A binder at this site had to meet two kinds of chemistry: nonpolar proline, valine, leucine and isoleucine side chains, and the flexible, positively charged arginines among them. The target was a polyketide cyclase from an unclassified Pseudonocardia, possibly a single domain of it, and the binder was a 69-residue minibinder.

Target sequence: MRTPTASATTTVAASPETVYHLVSDLPRMGEWSPENTGGRWVGTPTGPVVGARFAGTNRRGLRRWPTTTVVTDATPGRRFAFETRLGPVTAAEWIYEITPTGTGCEVTESWVDLRRAPVVAIGRVVTGVRDRAAFTRDMLTTTLEKLKATAERED

Starting binder: QDDDDLDEEELDREFSFDEEVWRKMSRFLPAIIERAERNGDELTEREAIRLLRKVKNSDDDDDEFLLLN

The predicted pose of the binder on its target:
């Protein structure tokens, strides 16, 4: 993929496999995401493999909106990536990269902004977030801290 | 707040989506985006609000073309 619009990295005292199982378990994303509240796999396959579709639910204050997620990379213990779509239009790509270390792993979460102007305008009204890039940059660290805590607890 | 001034509280209340509005959003939002992309326009926030109001107030019989134009 191209240069991410925003990214953050943390160290995790858990195996790469533990972290991979968490980030690829999209129904649990609401445990660390600032806006996603979960969702469900749609159709087949019903799990985290390339091409799998996930219908996400999202909330911020009183605003709620659906998203469609399509898995684009599912490399166990190394990398998990997906696109978030609004209908047929891709709005973003999310990428988790996991690198083993001597005592666990290093996890990088990256966001690639793929929105064209109409999607930006609609997104501001639908989500109430006027500067999505700034919001995402601010939230990446918090998201990774929650993911780290969960992984270290469940490892 | 007739046609120029919408504040955050009004927008939060107006677009406080429930399940029925979410269903309509899922049905028509792709068409709104595709139309804007095809026309190459810089959809303004006010135009986005206008279109989303149409979706929110639509019923199941509404034609996408007629609703969005």
């Amino acid at each position: 993929m191209r240069t991410p619009t925003a990214s953050a990295t943390t160290t995790v005292a858990a195996s790469p496999e533990t972290v991979y199982h968490l980030v690829s378990d999209l129904p649990r994303m609401g445990e660390w995401s600032p806006e996603n509240t979960g969702g469900r796999w749609v159709g087949t396959p019903t799990g985290p493999v390339v091409g799998a579709r996930f219908a996400g639910t999202n909330r911020r204050g009183l605003r709620r909106w659906p998203t469609t997620t399509v898995v684009t990379d599912a490399t166990p213990g190394r990398r998990f990536a997906f696109e978030t779509r609004l209908g047929p239009v891709t709005a973003a790509e999310w990428i988790y990269e996991i690198t083993p270390t001597g005592t666990g792993c290093e996890v990088t979460e990256s966001w690639v902004d793929l929105r064209r102007a109409p999607v930006v305008a609609i997104g501001r009204v639908v989500t109430g977030v006027r500067d999505r890039a700034a919001f995402t940059r601010d939230m990446l660290t918090t998201t990774l801290e929650k993911l780290k805590a969960t992984a270290e607890r469940e490892d | 707040q007739d046609d120029d001034d919408l504040d955050e509280e009004e927008l939060d209340r107006e677009f406080s989506f429930d399940e029925e509005v979410w269903r309509k959003m899922s049905r028509f939002l792709p068409a709104i985006i595709e139309r804007a992309e095809r026309n190459g326009d810089e959809l303004t926030e006010r135009e986005a609000i206008r279109l989303l109001r149409k979706v929110k107030n639509s019923d199941d019989d509404d034609d996408e073309f007629l609703l969005l134009n």

All structures and binding effects were model predictions, from which experiments might differ. Each design was made by mutating the incumbent, the best binder up to that point. Residues belong to the binder unless identified as the target's.

Introduced into the starting binder, W22P/I32L/L52F produced a large loss in predicted binding. Trp22 in helix 2 had hydrogen-bonded to the backbone of target Arg64 and rested against target Arg64, Trp65 and Pro66. Leu52 in helix 3 had met target Ile122, Val125 and Val126, whereas Ile32 only grazed target Ile122. The mutant could not be placed reliably. Proline removes the indole and can disrupt a helix, a plausible cause that was not tested alone.

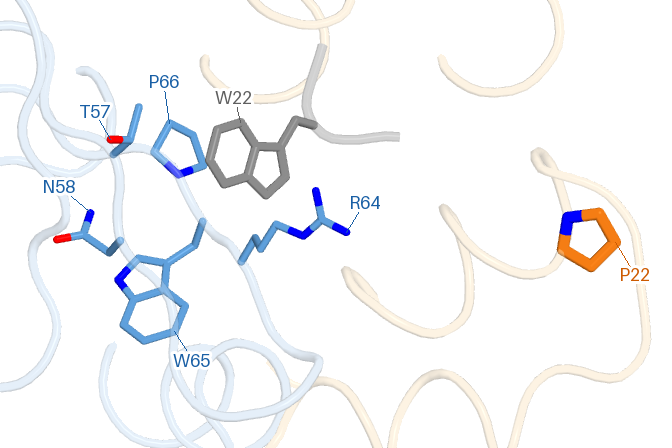
W22P laid onto the earlier pose near target Arg64, Trp65 and Pro66, with the old side chain gray, the new one orange and target residues blue. Dashes in these pictures mark polar contacts in a single prediction; the description keeps to bonds found in a majority of the models.

For V21E/L43F/I49A, predicted binding was much lower. Val21 had made no lasting contact, but loop residue Leu43 had lain against target Pro118 and Ile122, and Ile49 against target Val125. Resizing both side chains may have spoiled the fit to this target helix, although no dependable complex emerged to show it.

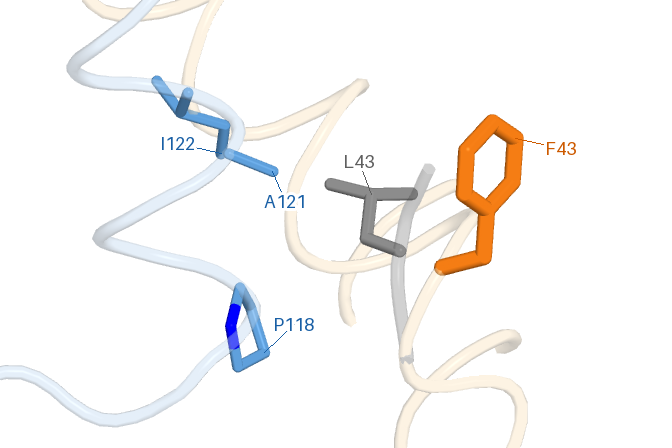
L43F laid onto the earlier pose, with target Pro118, Ala121 and Ile122.

In the prediction, E8V/M25N/I33N made binding far weaker. Glu8 and Met25 had been marginal to the interface, while Ile33 in helix 2 had nestled against target Val89 and Val119. The new binding mode was uncertain, but a polar amide would probably find no hydrogen-bonding partner between those valines.

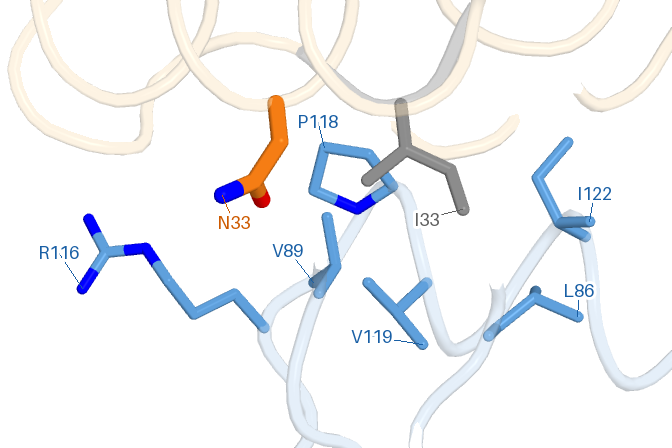
I33N with nearby target residues, including Val89, Pro118 and Val119.

Owing to D12L/A36V/L52A, the modelled complex weakened greatly and had no reliable geometry. D12L removed the helix 1 charge that had paired with target Arg63, A36V added bulk beside target Pro118, and L52A shortened a side chain that had reached target Ile122, Val125 and Val126. Any of these could have contributed.

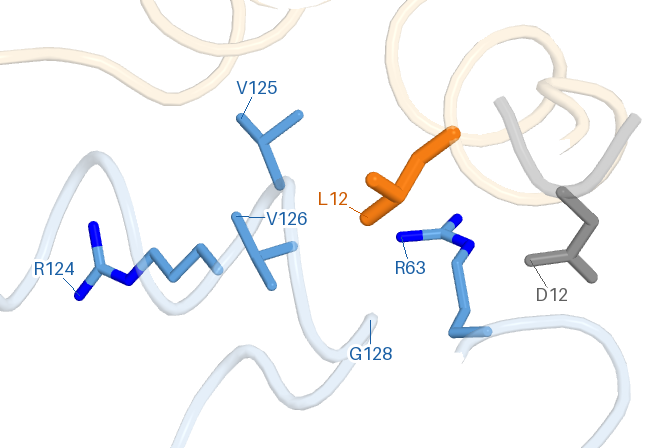
D12L laid onto the earlier pose, with target Arg63, Arg124 and Val125.

The design F15L/L29Y/E37M was predicted to be strongly destabilizing for binding. Phe15 had contacted target Val125, Leu29 had contacted target Ile122, and Glu37 in helix 2 had formed a salt bridge with target Arg116. Methionine cannot replace that ion pair, and tyrosine may have crowded position 29, though the new contacts could not be assigned. The starting binder remained the incumbent.

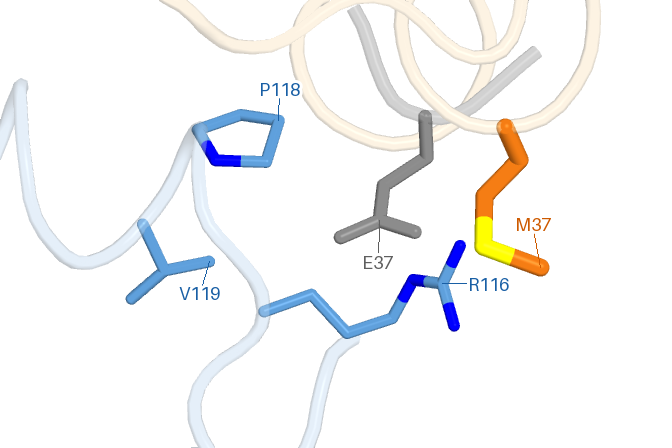
E37M laid onto the earlier pose, with target Arg116, Pro118 and Val119.

Introducing L6V/L29M/I49A raised predicted binding, and this design became the incumbent. Position 6 still had no steady partner, Met29 preserved the contact with target Ile122, and Ala49 still reached target Val125. Glu45 also came to lie against target Arg124. Flexible methionine and small alanine may have let helices 2 and 3 settle more comfortably. I49A had also been part of an earlier large loss, so a mutation could not be judged from one combination.

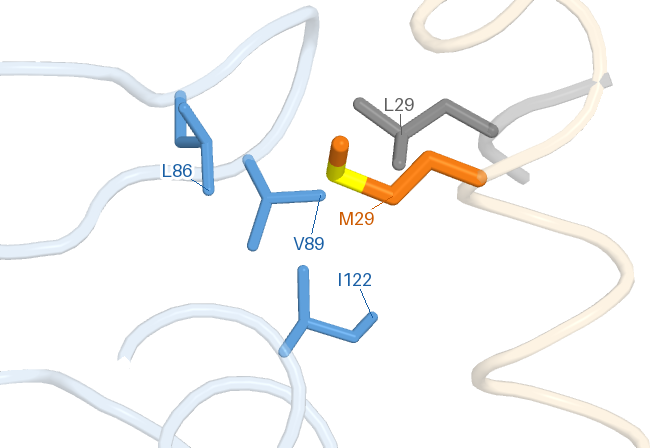
L29M, with the old binder laid onto the new pose, near target Leu86, Val89 and Ile122.

Introduced into this incumbent, E8D/D18L/L52F produced a large loss in computed binding. Neither Glu8 nor Asp18 had held a steady contact, while Leu52 had touched target Val125. Both designs containing L52F lacked a trustworthy pose, suggesting, without isolating the effect, that an aromatic ring fitted poorly there.

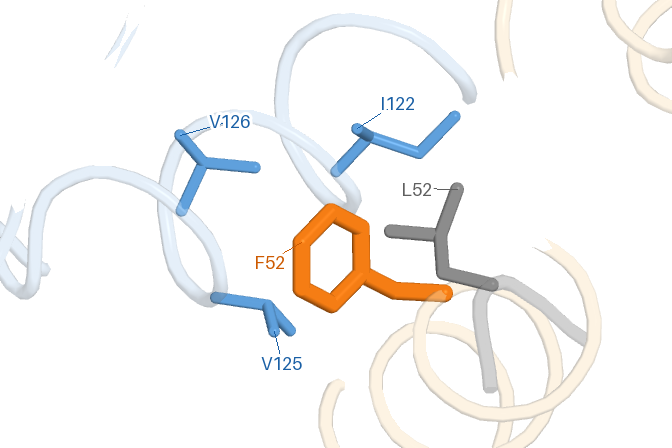
L52F with target Ile122, Val125 and Val126.

For F15M/E37A/A48M, predicted binding was far lower. Met15 and Met48 both gained contact with target Val125, but Ala37 gave up the salt bridge to target Arg116. Ile33 also parted from target Val119, and Leu43 from target Pro118 and Ala121. The longer side chain at position 48 in helix 3 may have wedged these surfaces apart.

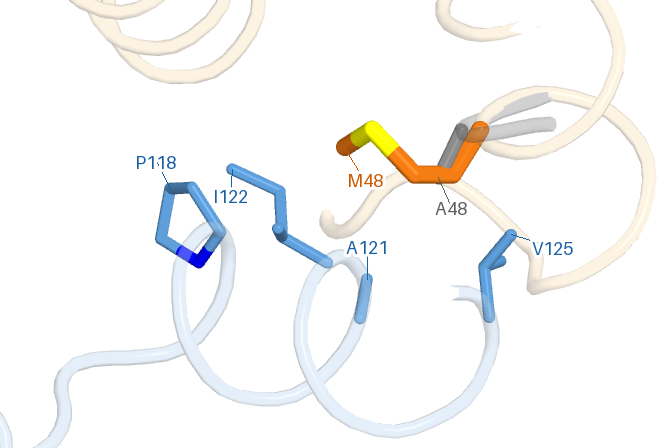
A48M with target Pro118, Ala121, Ile122 and Val125.

As modelled, E10N/A36E/A49N made binding much weaker and left the binder's placement unresolved. Glu10 had lacked a regular partner, but Ala36 and Ala49 had sat against target Pro118 and Val125, respectively. Polar replacements would probably have had to shed water there with little compensation.

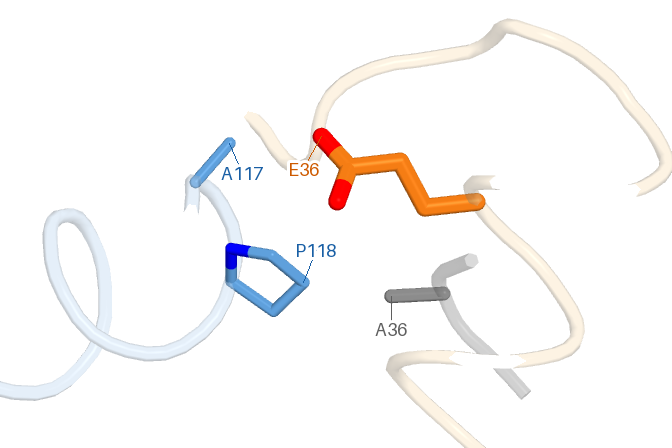
A36E with target Ala117 and Pro118.

Owing to F15N/F17S/E37V, the predicted complex weakened sharply, and no credible arrangement was obtained. The two loop phenylalanines had made little contact in the incumbent, although they might have supported its fold. The clearest chemical loss was again the carboxylate that had paired with target Arg116.

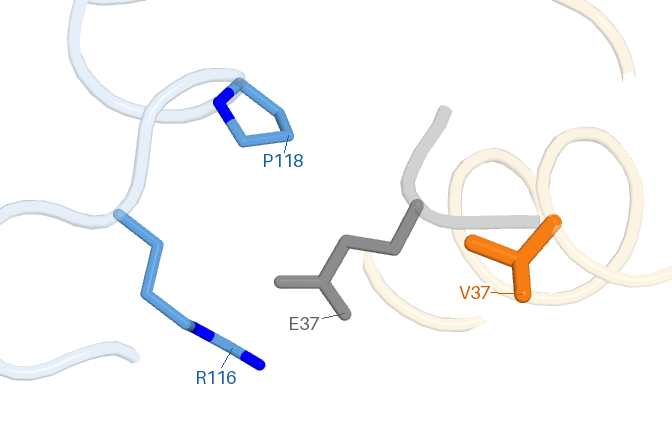
E37V laid onto the earlier pose, with target Arg116 and Pro118.

The computed verdict on E10K/F17H/E45D was that it destabilized binding. Neither Lys10 nor His17 engaged the target steadily. In helix 3, Asp45 formed a salt bridge with target Arg124, whereas the longer Glu45 had reached target Arg130, and Asp12 gained contact with target Leu62. These contacts did not clearly explain the decline, though the added positive charge may have been unfavorable near so many arginines.

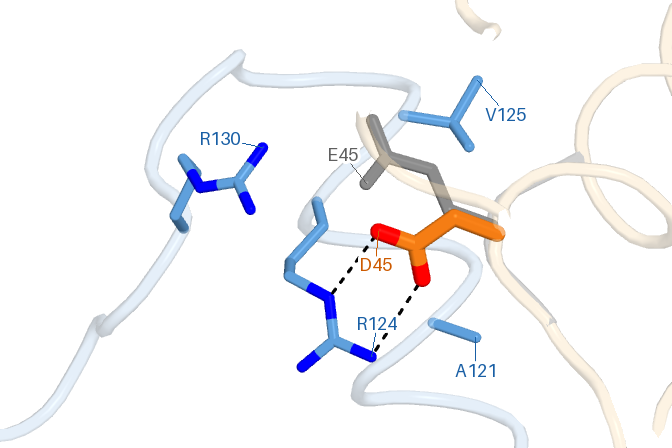
E45D with target Arg124, Val125 and Arg130.

Introducing F17M/S26M/D41Y greatly lowered predicted binding. Met17 only brushed target Arg64, as phenylalanine had, and Met26 settled against target Gly87. Tyr41 retained little of the loop contact between Asp41 and target Ala117, and Glu37 lost its contact with target Pro118. Such modest shifts did not readily account for so large a drop.

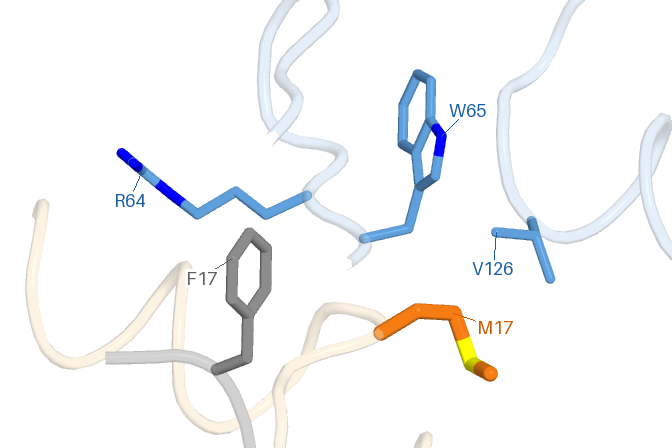
F17M, with the old binder laid onto the new pose, near target Arg64, Trp65 and Val126.

Placed in the same incumbent, R13D/F17V/E45W produced a loss in predicted binding. Asp13 skimmed target Leu62, while Val17 gained a backbone hydrogen bond with target Arg64 and contact with target Val126. Trp45 lay across target Arg124 and Val125 but could not pair with target Arg130, which Asp4 took up. In helix 2, however, Trp22, Pro30 and Ile33 lost target Trp65, Pro88 and Val89, respectively. The new contacts apparently failed to repay those losses.

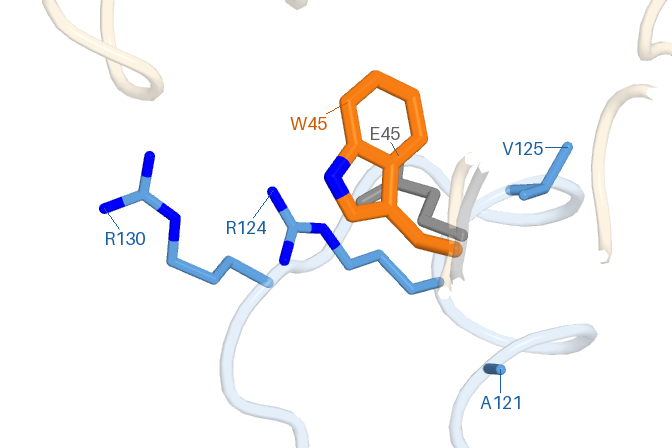
E45W with target Arg124, Val125 and Arg130.

For E8D/R23E/E45P, predicted binding was higher, and all three mutations were carried forward. Unlike Glu8 in the incumbent, Asp8 formed salt bridges with target Arg63, Arg124 and Arg130, plus a backbone hydrogen bond to that Arg63. Pro45 stayed against target Arg124 but surrendered the bridge to target Arg130, and position 23 remained without a steady partner. Leu11 and Asp12 gained target Val125 and Leu62, respectively. Helix 1 seemed to have taken over the pairing with these arginines, although no mutation could be credited alone.

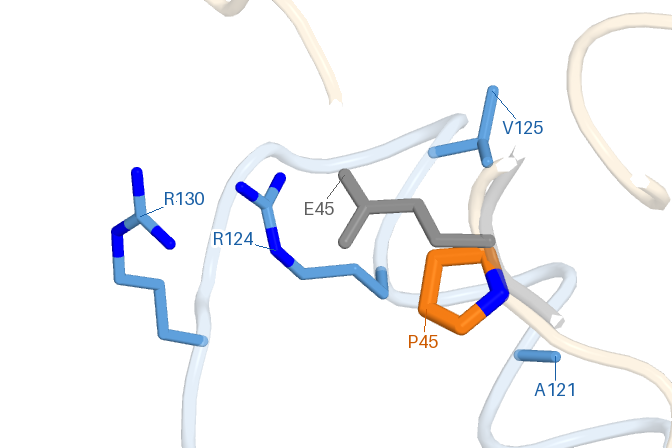
E45P with target Ala121, Arg124, Val125 and Arg130.

According to the prediction, W22F/P30N/I32L made binding far weaker. Trp22 had spanned target Trp65, Pro66, Leu86 and Val126. Phe22 picked up target Gly87 but lost target Trp65 and Val126, while Asn30 and Leu32 kept their predecessors' contacts. Asp12 also left target Leu62, and Glu37 left target Pro118. The smaller ring may have underfilled the space occupied by the indole.

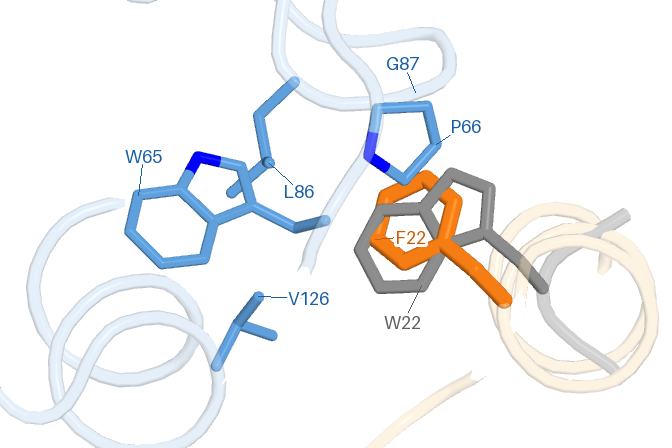
W22F with target Trp65, Pro66, Leu86, Gly87 and Val126.

Owing to F17Y/S26A/I33V, the modelled complex strengthened, and this design replaced the incumbent. Tyr17 rested on target Arg64 and Pro66, where Phe17 had merely grazed the arginine. Ala26 remained peripheral, near target Pro88. Val33 kept target Pro118 but lost the contacts of Ile33 with target Val89, Val119 and Ile122. Better seating of the loop may have outweighed that reduction, but the mutations were not separated.

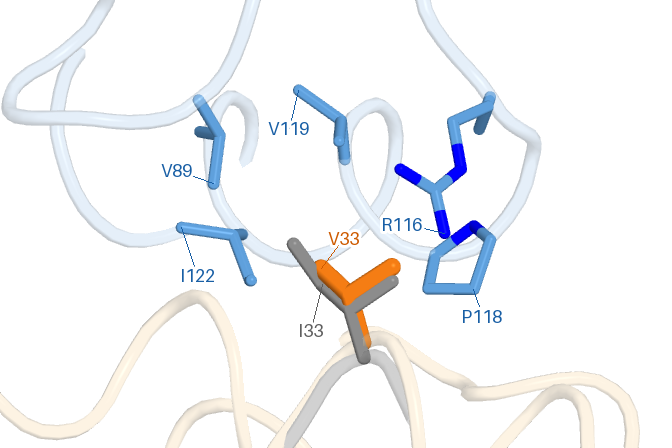
I33V with target Val89, Pro118, Val119 and Ile122.

This design was the best overall, with a confidently modelled interface and predicted binding far better than at the start. It carried L6V/E8D/F17Y/R23E/S26A/L29M/I33V/E45P/I49A.

Final binder: QDDDDVDDEELDREFSYDEEVWEKMARFMPAIVERAERNGDELTPREAARLLRKVKNSDDDDDEFLLLN

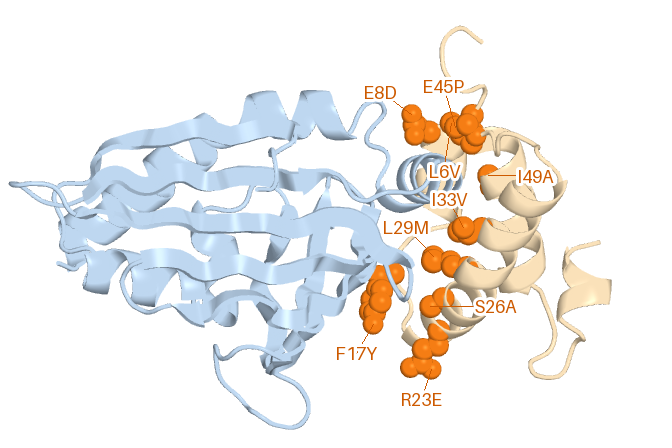
The final complex, with the target pale blue, the binder pale orange and side chains that differ from the start as orange spheres.

The predictions favored a nonpolar binder face bordered by acidic residues. Trp22 lay among target Trp65, Pro66, Leu86 and Val126, with Tyr17 nearby on target Arg64 and Pro66, and Met29 and Pro30 at target Pro88. Small or aliphatic side chains, namely Val33, Ala36, Leu43, Pro45, Ala48, Ala49 and Leu52, followed the target helix from Pro118 to Val125, where the binder's Leu11 and Phe15 joined them. Asp4, Asp8 and Asp12 together engaged target Arg63, Arg124 and Arg130, and Glu37 paired with target Arg116.

Because mutations always came in groups, preferences at single positions remained inferences. The predictions disfavored designs that replaced Trp22, removed the charge of Glu37, resized Leu52, enlarged Leu43 or Ala48, or put polar side chains at positions 33, 36 or 49. They also disfavored designs that gained new contacts while loosening the hold of helix 2 at several positions at once.